# A nanobody against a Microbacterium DUF222 protein

The target, a DUF222 domain-containing protein from Microbacterium: MTTIDQRCADILAPATELLAATVSAGFNQTGIPSALEAARELRAVLAQGTDGISSDTYLDWHATADDMLESMIRELEQGDPVAARKILTDPRLGLHKLTIACAGMPGW

The starting nanobody: EVQLQASGGGLVQAGGSLRLSCAASRSLPNIVPMGWYRQAPGKQRELVASIFNTGKIIYPDSVKGRFAISRDNAENTVYLQMNSLKPEDTAVYYCNTLTLNFKEFWGQGTQVTVSS

Modelled complex:
């Protein structure tokens, strides 16, 4: 069983690495391996499920987050980190709802 | 809304140094970076340096070891120290942040010109 506080703490590092790696997109492809690793790490946290999490905003994000990450991974594997960045920053599908759900917590 | 003000550009001889500043009108969430991009005539804008509140820093190979980005959280200001400047560093330099609510905020550009 996991609280929203613990979930936000567990996601912070891989989410930060994913954003950092995709910021480097477009200048030498060196960010793609790091972005793939961060995306896969984030998927592993999500795979632990939502037992104990009562935040409706988080649960709404969680419901589609794995599909979003899979789409990002596909774009990264095809060598298109710009497309992956667009997915990550999409206001409906990307990290936006997660940042709302975790607002005010350490690191967020 | 966030406003970014960039300053510090100028004309400098090759091998010289400049320091750019970018002041934000308010603090930003830790997870989003602030950074510097540059655009030379006829080229696409490219990342020069990015820094997170966590201290993580990104440089492309072309500037690594010559440029240093730093942040003053009390002043909401990011600095780019540019050393060992080369003519190919000539560009308009822009500061930027990408917030997770998906607005991009860009400063006005500051011209850096490096003469041989």
């Amino acid at each position: 069983m996991t609280t929203i506080d613990q979930r936000c703490a567990d996601i912070l590092a891989p989410a930060t690495e994913l954003l950092a790696a995709t910021v480097s997109a477009g200048f030498n492809q060196t960010g793609i391996p790091s972005a793939l690793e961060a995306a896969r790490e984030l998927r592993a946290v999500l795979a632990q499920g939502t037992d104990g999490i009562s935040s409706d905003t988080y649960l709404d994000w969680h419901a589609t987050a794995d599909d979003m990450l899979e789409s990002m991974i596909r774009e990264l594997e095809q060598g298109d980190p710009v497309a992956a960045r667009k997915i990550l920053t999409d206001p409906r599908l990307g990290l936006h709802k997660l940042t709302i759900a975790c607002a005010g917590m350490p690191g967020w | 809304e966030v406003q970014l003000q960039a300053s510090g550009g100028g004309l400098v001889q090759a091998g010289g140094s400049l320091r750019l500043s970018c002041a934000a009108s308010r603090s930003l969430p830790n997870i989003v970076p602030m950074g510097w991009y540059r655009q030379a005539p006829g080229k696409q804008r490219e990342l020069v340096a990015s820094i997170f509140n966590t201290g993580k820093i990104i440089y492309p190979d072309s500037v690594k070891g010559r440029f240093a980005i730093s942040r003053d959280n009390a002043e909401n200001t990011v600095y780019l120290q540019m050393n060992s400047l080369k003519p190919e560093d000539t560009a308009v330099y822009y500061c930027n942040t990408l917030t997770l609510n998906f607005k991009e905020f860009w400063g006005q550009g500051t011209q850096v010109t490096v003469s041989s």

The site was largely helical. The nanobody initially covered target Ala15 to Ala20, a patch from Thr89 to Thr99, and loop residues Gly107 and Trp108. All structures and binding effects were computed, not measured, and may be mistaken.

Numbering is sequential along each chain. Edited residues belong to the binder, and their contact partners to the target. Each design was built on and compared with the best so far, called the reference.

## CDR3 and the neighbouring loops

The first design had glycine in place of Leu100, a CDR3 residue that had rested on target Leu95 and Thr99. The edit was predicted to be neutral. The glycine backbone hydrogen-bonded to His96 and binder Phe102 reached Thr99, perhaps offsetting the lost packing.

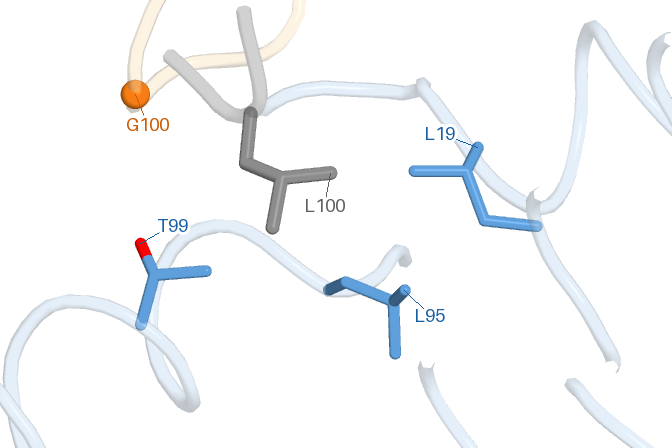
Glycine in place of Leu100 near target Leu95 and Thr99, with the old side chain gray, the new residue orange and the target blue. In every panel, a dashed line is a polar contact in that particular model; the description keeps to bonds found in a majority of the models.

Next came aspartate in place of Ser50, tryptophan in place of Tyr59, glutamine in place of Leu100 and histidine in place of Phe102. The first two had lacked stable contacts, while Leu100 and Phe102 had covered the patch around target Leu95. This design came out behind in the prediction. It could not be placed reliably, so the cause stayed unclear.

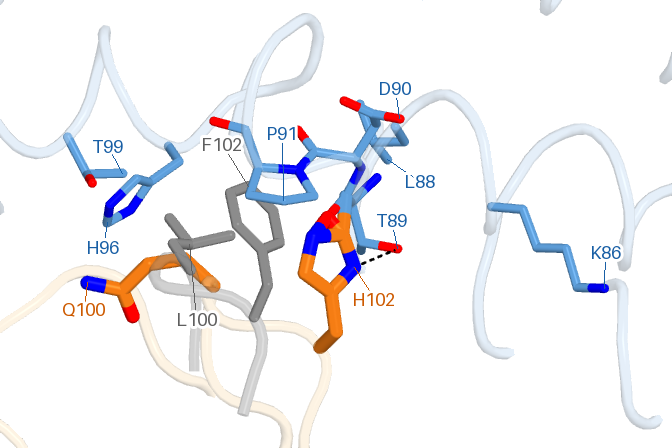
Histidine at 102 and glutamine at 100, with target Thr89, Pro91 and His96.

Another design put arginine in place of Asn30, isoleucine in place of Pro33, and asparagine in place of both Ile58 and binder Thr99. The first three had touched target Gly107, Leu19 and Ala20, respectively, and the fourth nothing consistently. Predicted binding was about unchanged. In a shifted pose, Arg30 bonded to the backbone of target Thr99 and Ile33 met Ala20, while Asn58 lost contact; these changes may have cancelled.

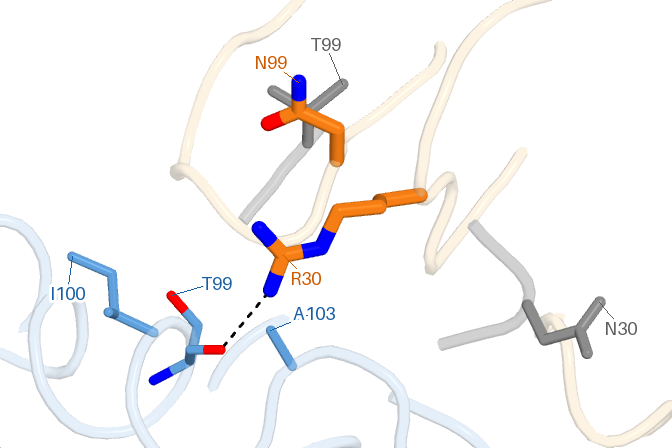
Arginine at 30 and asparagine at 99 near target Thr99 and Ala103, with the old binder overlaid on the new pose.

Glutamate in place of Leu100 again removed the leucine lying against target Leu95 and Thr99. This design was expected to be a stronger binder and became the reference. Its backbone bond to His96 and the added Phe102 contact matched those seen with glycine, so the contacts did not explain the advantage.

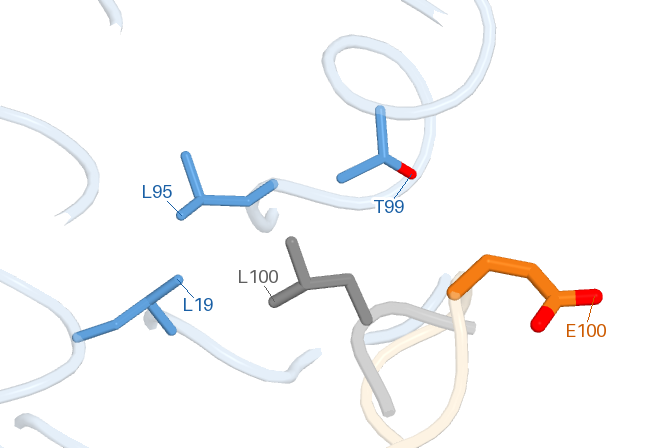
Glutamate in place of Leu100, with target Leu19, Leu95 and Thr99.

## CDR2 and the surface around target Thr16

Glutamine in place of Thr54 lengthened a CDR2 residue that had only grazed target Thr16 and Gly107. The prediction was essentially level. Gln54 merely brushed Gly107, apparently finding no partner for its amide in this pose.

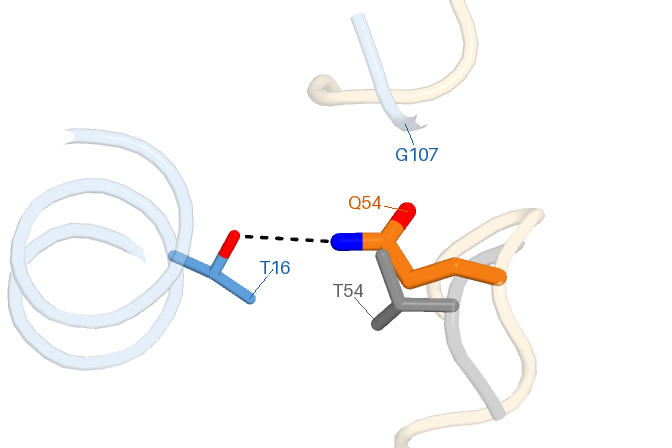
Glutamine in place of Thr54, with target Thr16 and Gly107.

Serine in place of Phe52 removed a CDR2 ring that had covered target Thr16, Leu19 and Ala20. The edit was predicted to be beneficial and was carried forward. Serine made little contact, but the binder shifted: Asn30 bonded to the Gly107 backbone and Pro33 reached Ala20, although Lys56 lost its salt bridge to Glu17. The bulky ring may have prevented a better overall fit.

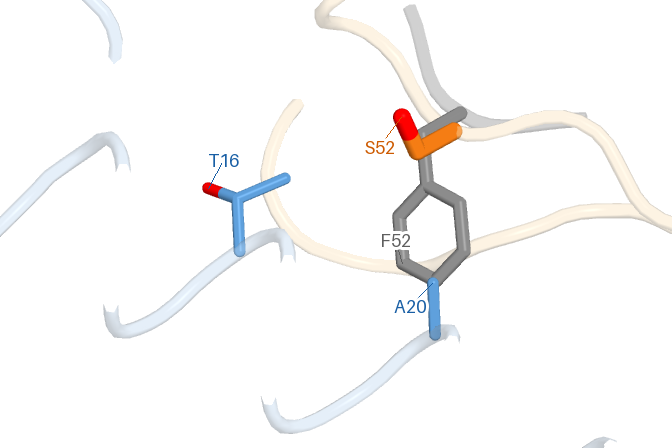
Serine in place of Phe52 near target Thr16 and Ala20, with the old binder overlaid on the new pose.

The next design combined glycine in place of Asn30, lysine in place of Ile31, alanine in place of Leu98 and aspartate in place of Glu104. Asn30 had bonded to target Gly107, Ile31 had touched Ala15, Thr16 and Trp108, Leu98 had covered Leu19, and Glu104 had paired with Arg85. The design fell far behind in the prediction. No dependable pose emerged, plausibly because several supports were disturbed together.

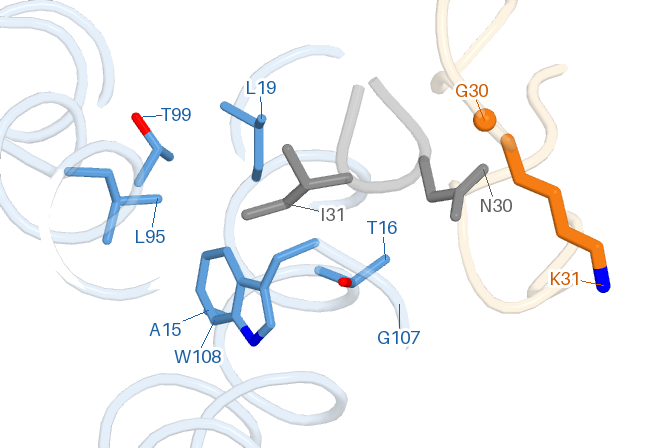
Lysine at 31 and glycine at 30, overlaid on the earlier pose beside target Ala15, Gly107 and Trp108.

A different combination had methionine in place of Pro33, arginine in place of Asn53, glutamine in place of Thr54 and isoleucine in place of Glu100. Pro33 had rested on target Leu19 and Ala20, and Thr54 on Thr16; Asn53 and Glu100 had only skimmed Thr16 and His96, respectively. This design was expected to be a much stronger binder and became the reference.

Met33 lay over Ala20 and Val23, and Ile100 against Thr16 and Trp108, both suiting these partly nonpolar surfaces. Arg53 bonded to the Gly107 backbone, while Gln54 bonded to Thr16 and touched Ala13 and Glu17. Broader coverage probably helped, but no single edit could take the credit.

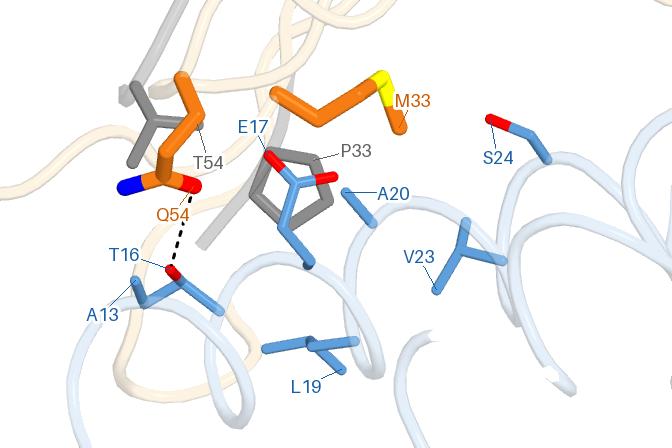
Glutamine at 54 and methionine at 33, with target Ala13, Thr16, Glu17, Ala20 and Val23.

## The nonpolar centre and its rim

Leucine in place of both Met33 and Phe102 was combined with arginine in place of Lys56 and aspartate in place of Ile58. Met33 had covered target Ala20 and Val23, and Phe102 had spanned Leu19, Thr89, Leu95 and His96. Lys56 had paired with Glu37, and Ile58 had touched Thr30 and Gly31. The set was predicted to be deleterious. Leu33 kept its partners, but Leu102 retained only Leu19, Arg56 traded the salt bridge for a bond to Ser34, and Asp58 made scant contact. Any of these losses could have mattered.

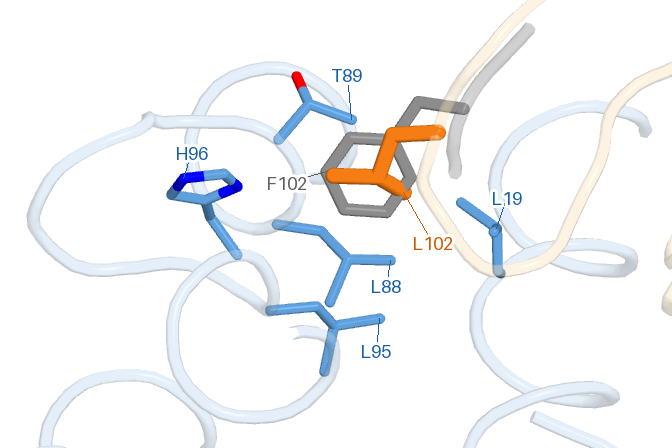
Leucine in place of Phe102, with target Leu19, Thr89, Leu95 and His96.

Then came glutamate in place of Asn30, threonine in place of Ser50, histidine in place of Lys56 and phenylalanine in place of Ile100. The old residues had engaged, in order, the target's Trp108 backbone, Ser24, Glu37, and Thr16 with Trp108. A much weaker binder was expected. Thr50 kept its hydrogen bond and Phe100 additionally reached Leu12, but Glu30 lost contact and His56 bonded to Ser34 instead of Glu37. The lost polar links may have contributed.

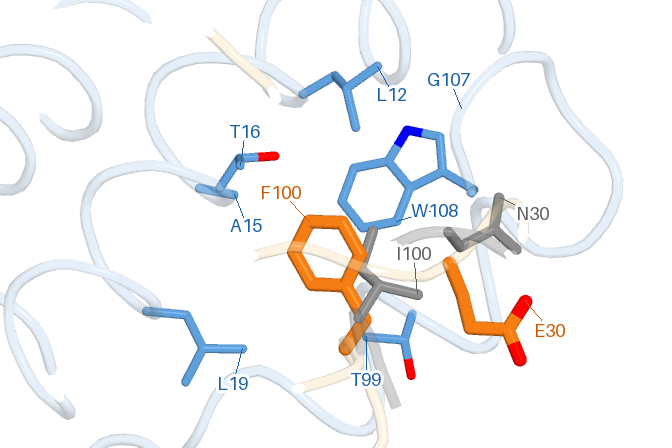
Phenylalanine at 100 and glutamate at 30, with target Leu12, Thr16 and Trp108.

Aspartate in place of Ile58, this time alone, changed the residue covering target Thr30 and Gly31. It came out behind in the prediction. Asp58 kept only Thr30, and binder Leu47 lost Asn28. A short, charged side chain probably covered this patch poorly.

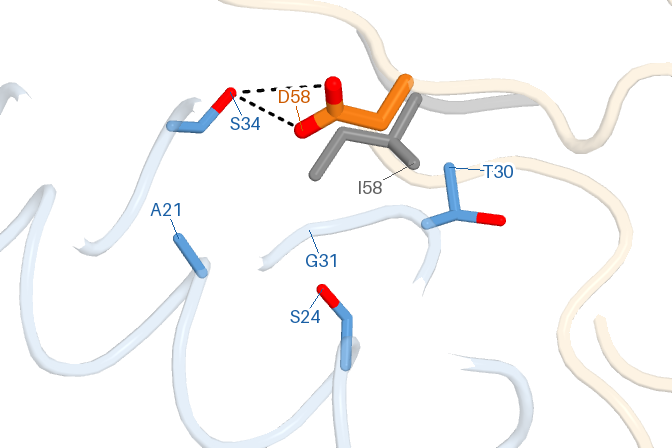
Aspartate in place of Ile58, with target Thr30 and Gly31.

Alanine in place of Val32 trimmed a CDR1 contact with target Thr16 and Leu19. The edit was predicted to be neutral. Ala32 kept Thr16, and although binder Asn30 and Arg53 lost their bonds to the target loop, new packing by Arg53 and Ile100 may have compensated.

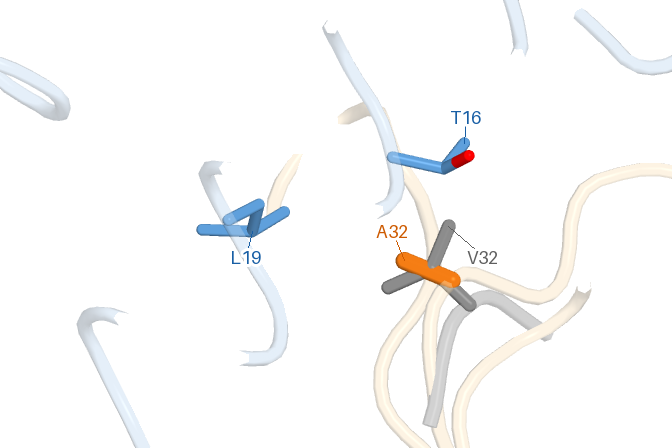
Alanine in place of Val32, with target Thr16 and Leu19.

Serine in place of Gln54 shortened the residue that had bonded to target Thr16 and lain across Ala13 and Glu17. The prediction pointed to a weaker binder. Ser54 managed only a hydrogen bond to Glu17, suggesting that glutamine's reach mattered in this pose, though it had added nothing in the earlier one.

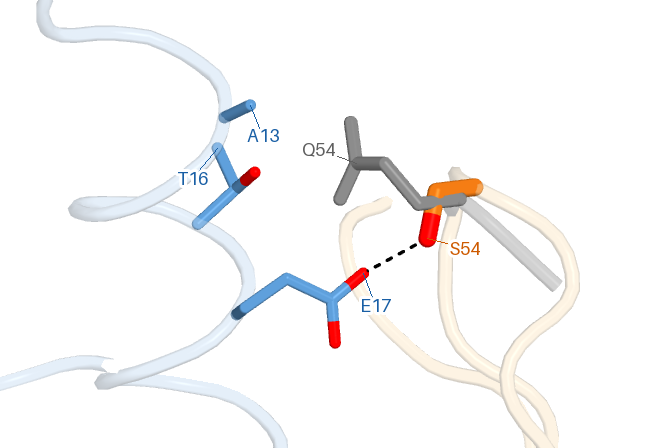
Serine in place of Gln54, with target Ala13, Thr16 and Glu17.

Methionine in place of Glu104 removed CDR3's salt bridge to target Arg85. Predicted binding stayed about the same. Met104 settled against Val23, so nonpolar packing apparently substituted for the charge pair.

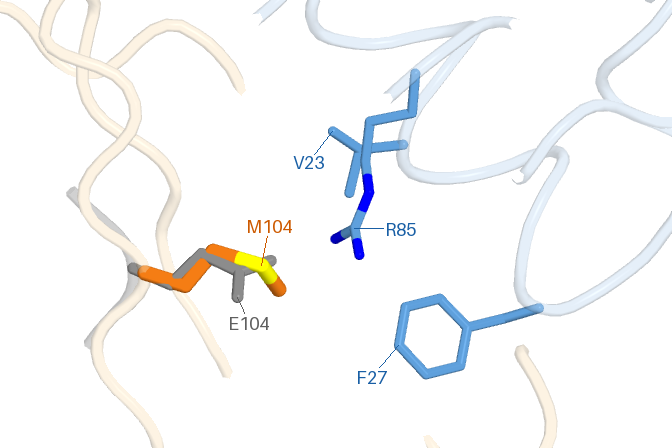
Methionine in place of Glu104, with target Val23, Phe27 and Arg85.

Another design joined alanine in place of Val32, leucine in place of both Met33 and Phe102, and arginine in place of Lys56. Val32, Met33 and Phe102 had covered the surface around target Leu19 and Val23, while Lys56 had paired with Glu37. The combination came out behind in the prediction. Ala32 made only faint contacts, Leu33 kept its partners, Arg56 paired with Glu17, and Leu102 missed Leu95 and His96. Losing the ring was again a plausible cause, though it was not isolated.

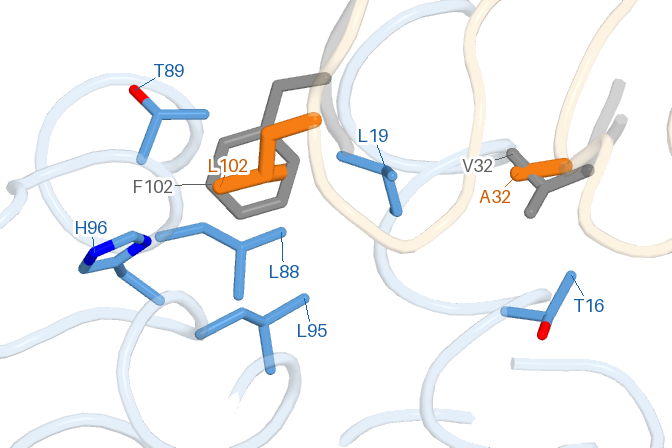
Leucine at 102 and alanine at 32, with target Thr16, Leu19, Thr89 and Leu95.

Serine in place of Ile58 put a small, uncharged residue where isoleucine had met target Thr30 and Gly31. This was predicted to be deleterious. Ser58 made no lasting contact, and the Asn30 and Arg53 bonds to the target loop disappeared. Since aspartate had also fallen behind, lost nonpolar bulk seemed a likelier explanation than charge alone.

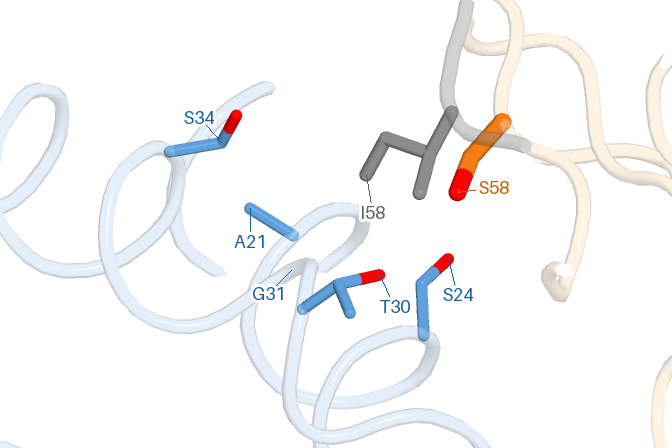
Serine in place of Ile58, with target Ser24, Thr30 and Gly31.

Valine in place of Ile100 removed one carbon from the side chain touching target Thr16 and Trp108. The design was expected to be a weaker binder. Val100 kept only Trp108, and binder Leu47 lost its packing on Phe27 and Asn28. Valine was probably too short to bridge helix and loop.

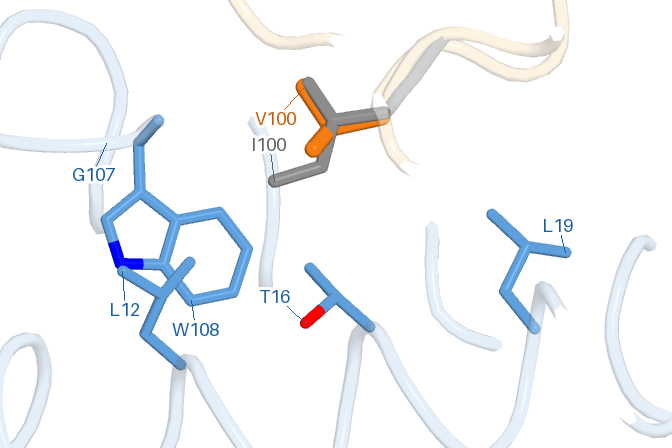
Valine in place of Ile100, with target Thr16 and Trp108.

## The whole interface

The best design carried Met33, Ser52, Arg53, Gln54 and Ile100. It came out far ahead of the start in the prediction, with a confidently modelled interface.

Its sequence: EVQLQASGGGLVQAGGSLRLSCAASRSLPNIVMMGWYRQAPGKQRELVASISRQGKIIYPDSVKGRFAISRDNAENTVYLQMNSLKPEDTAVYYCNTLTINFKEFWGQGTQVTVSS

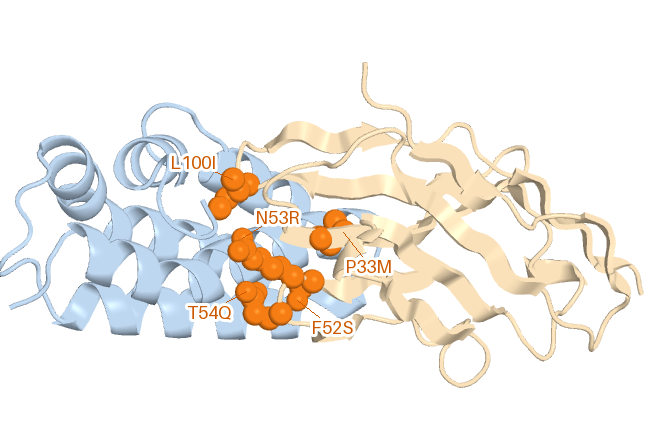
The final complex, with the target pale blue, the binder pale orange and the changed side chains as orange spheres.

The predictions favored broad nonpolar coverage edged with hydrogen bonds. Single edits supported isoleucine at binder position 58 over target Thr30 and Gly31, isoleucine at 100 between Thr16 and Trp108, glutamine at 54 reaching Thr16, and a small serine at 52.

Less directly, they favored Phe102 across target Leu19 and Leu95, Met33 over Ala20 and Val23, Lys56 paired with Glu37, and Asn30 and Arg53 bonding to the loop backbone. Framework residues Tyr37, Leu47 and Trp106 covered target Phe27 in the model, but were never varied.

Alanine at 32 and methionine at 104 were tolerated. In the final pose, the predictions argued against short polar residues at 58 and against shortening 54 or 100; in the earlier pose, they argued against a bulky ring at 52.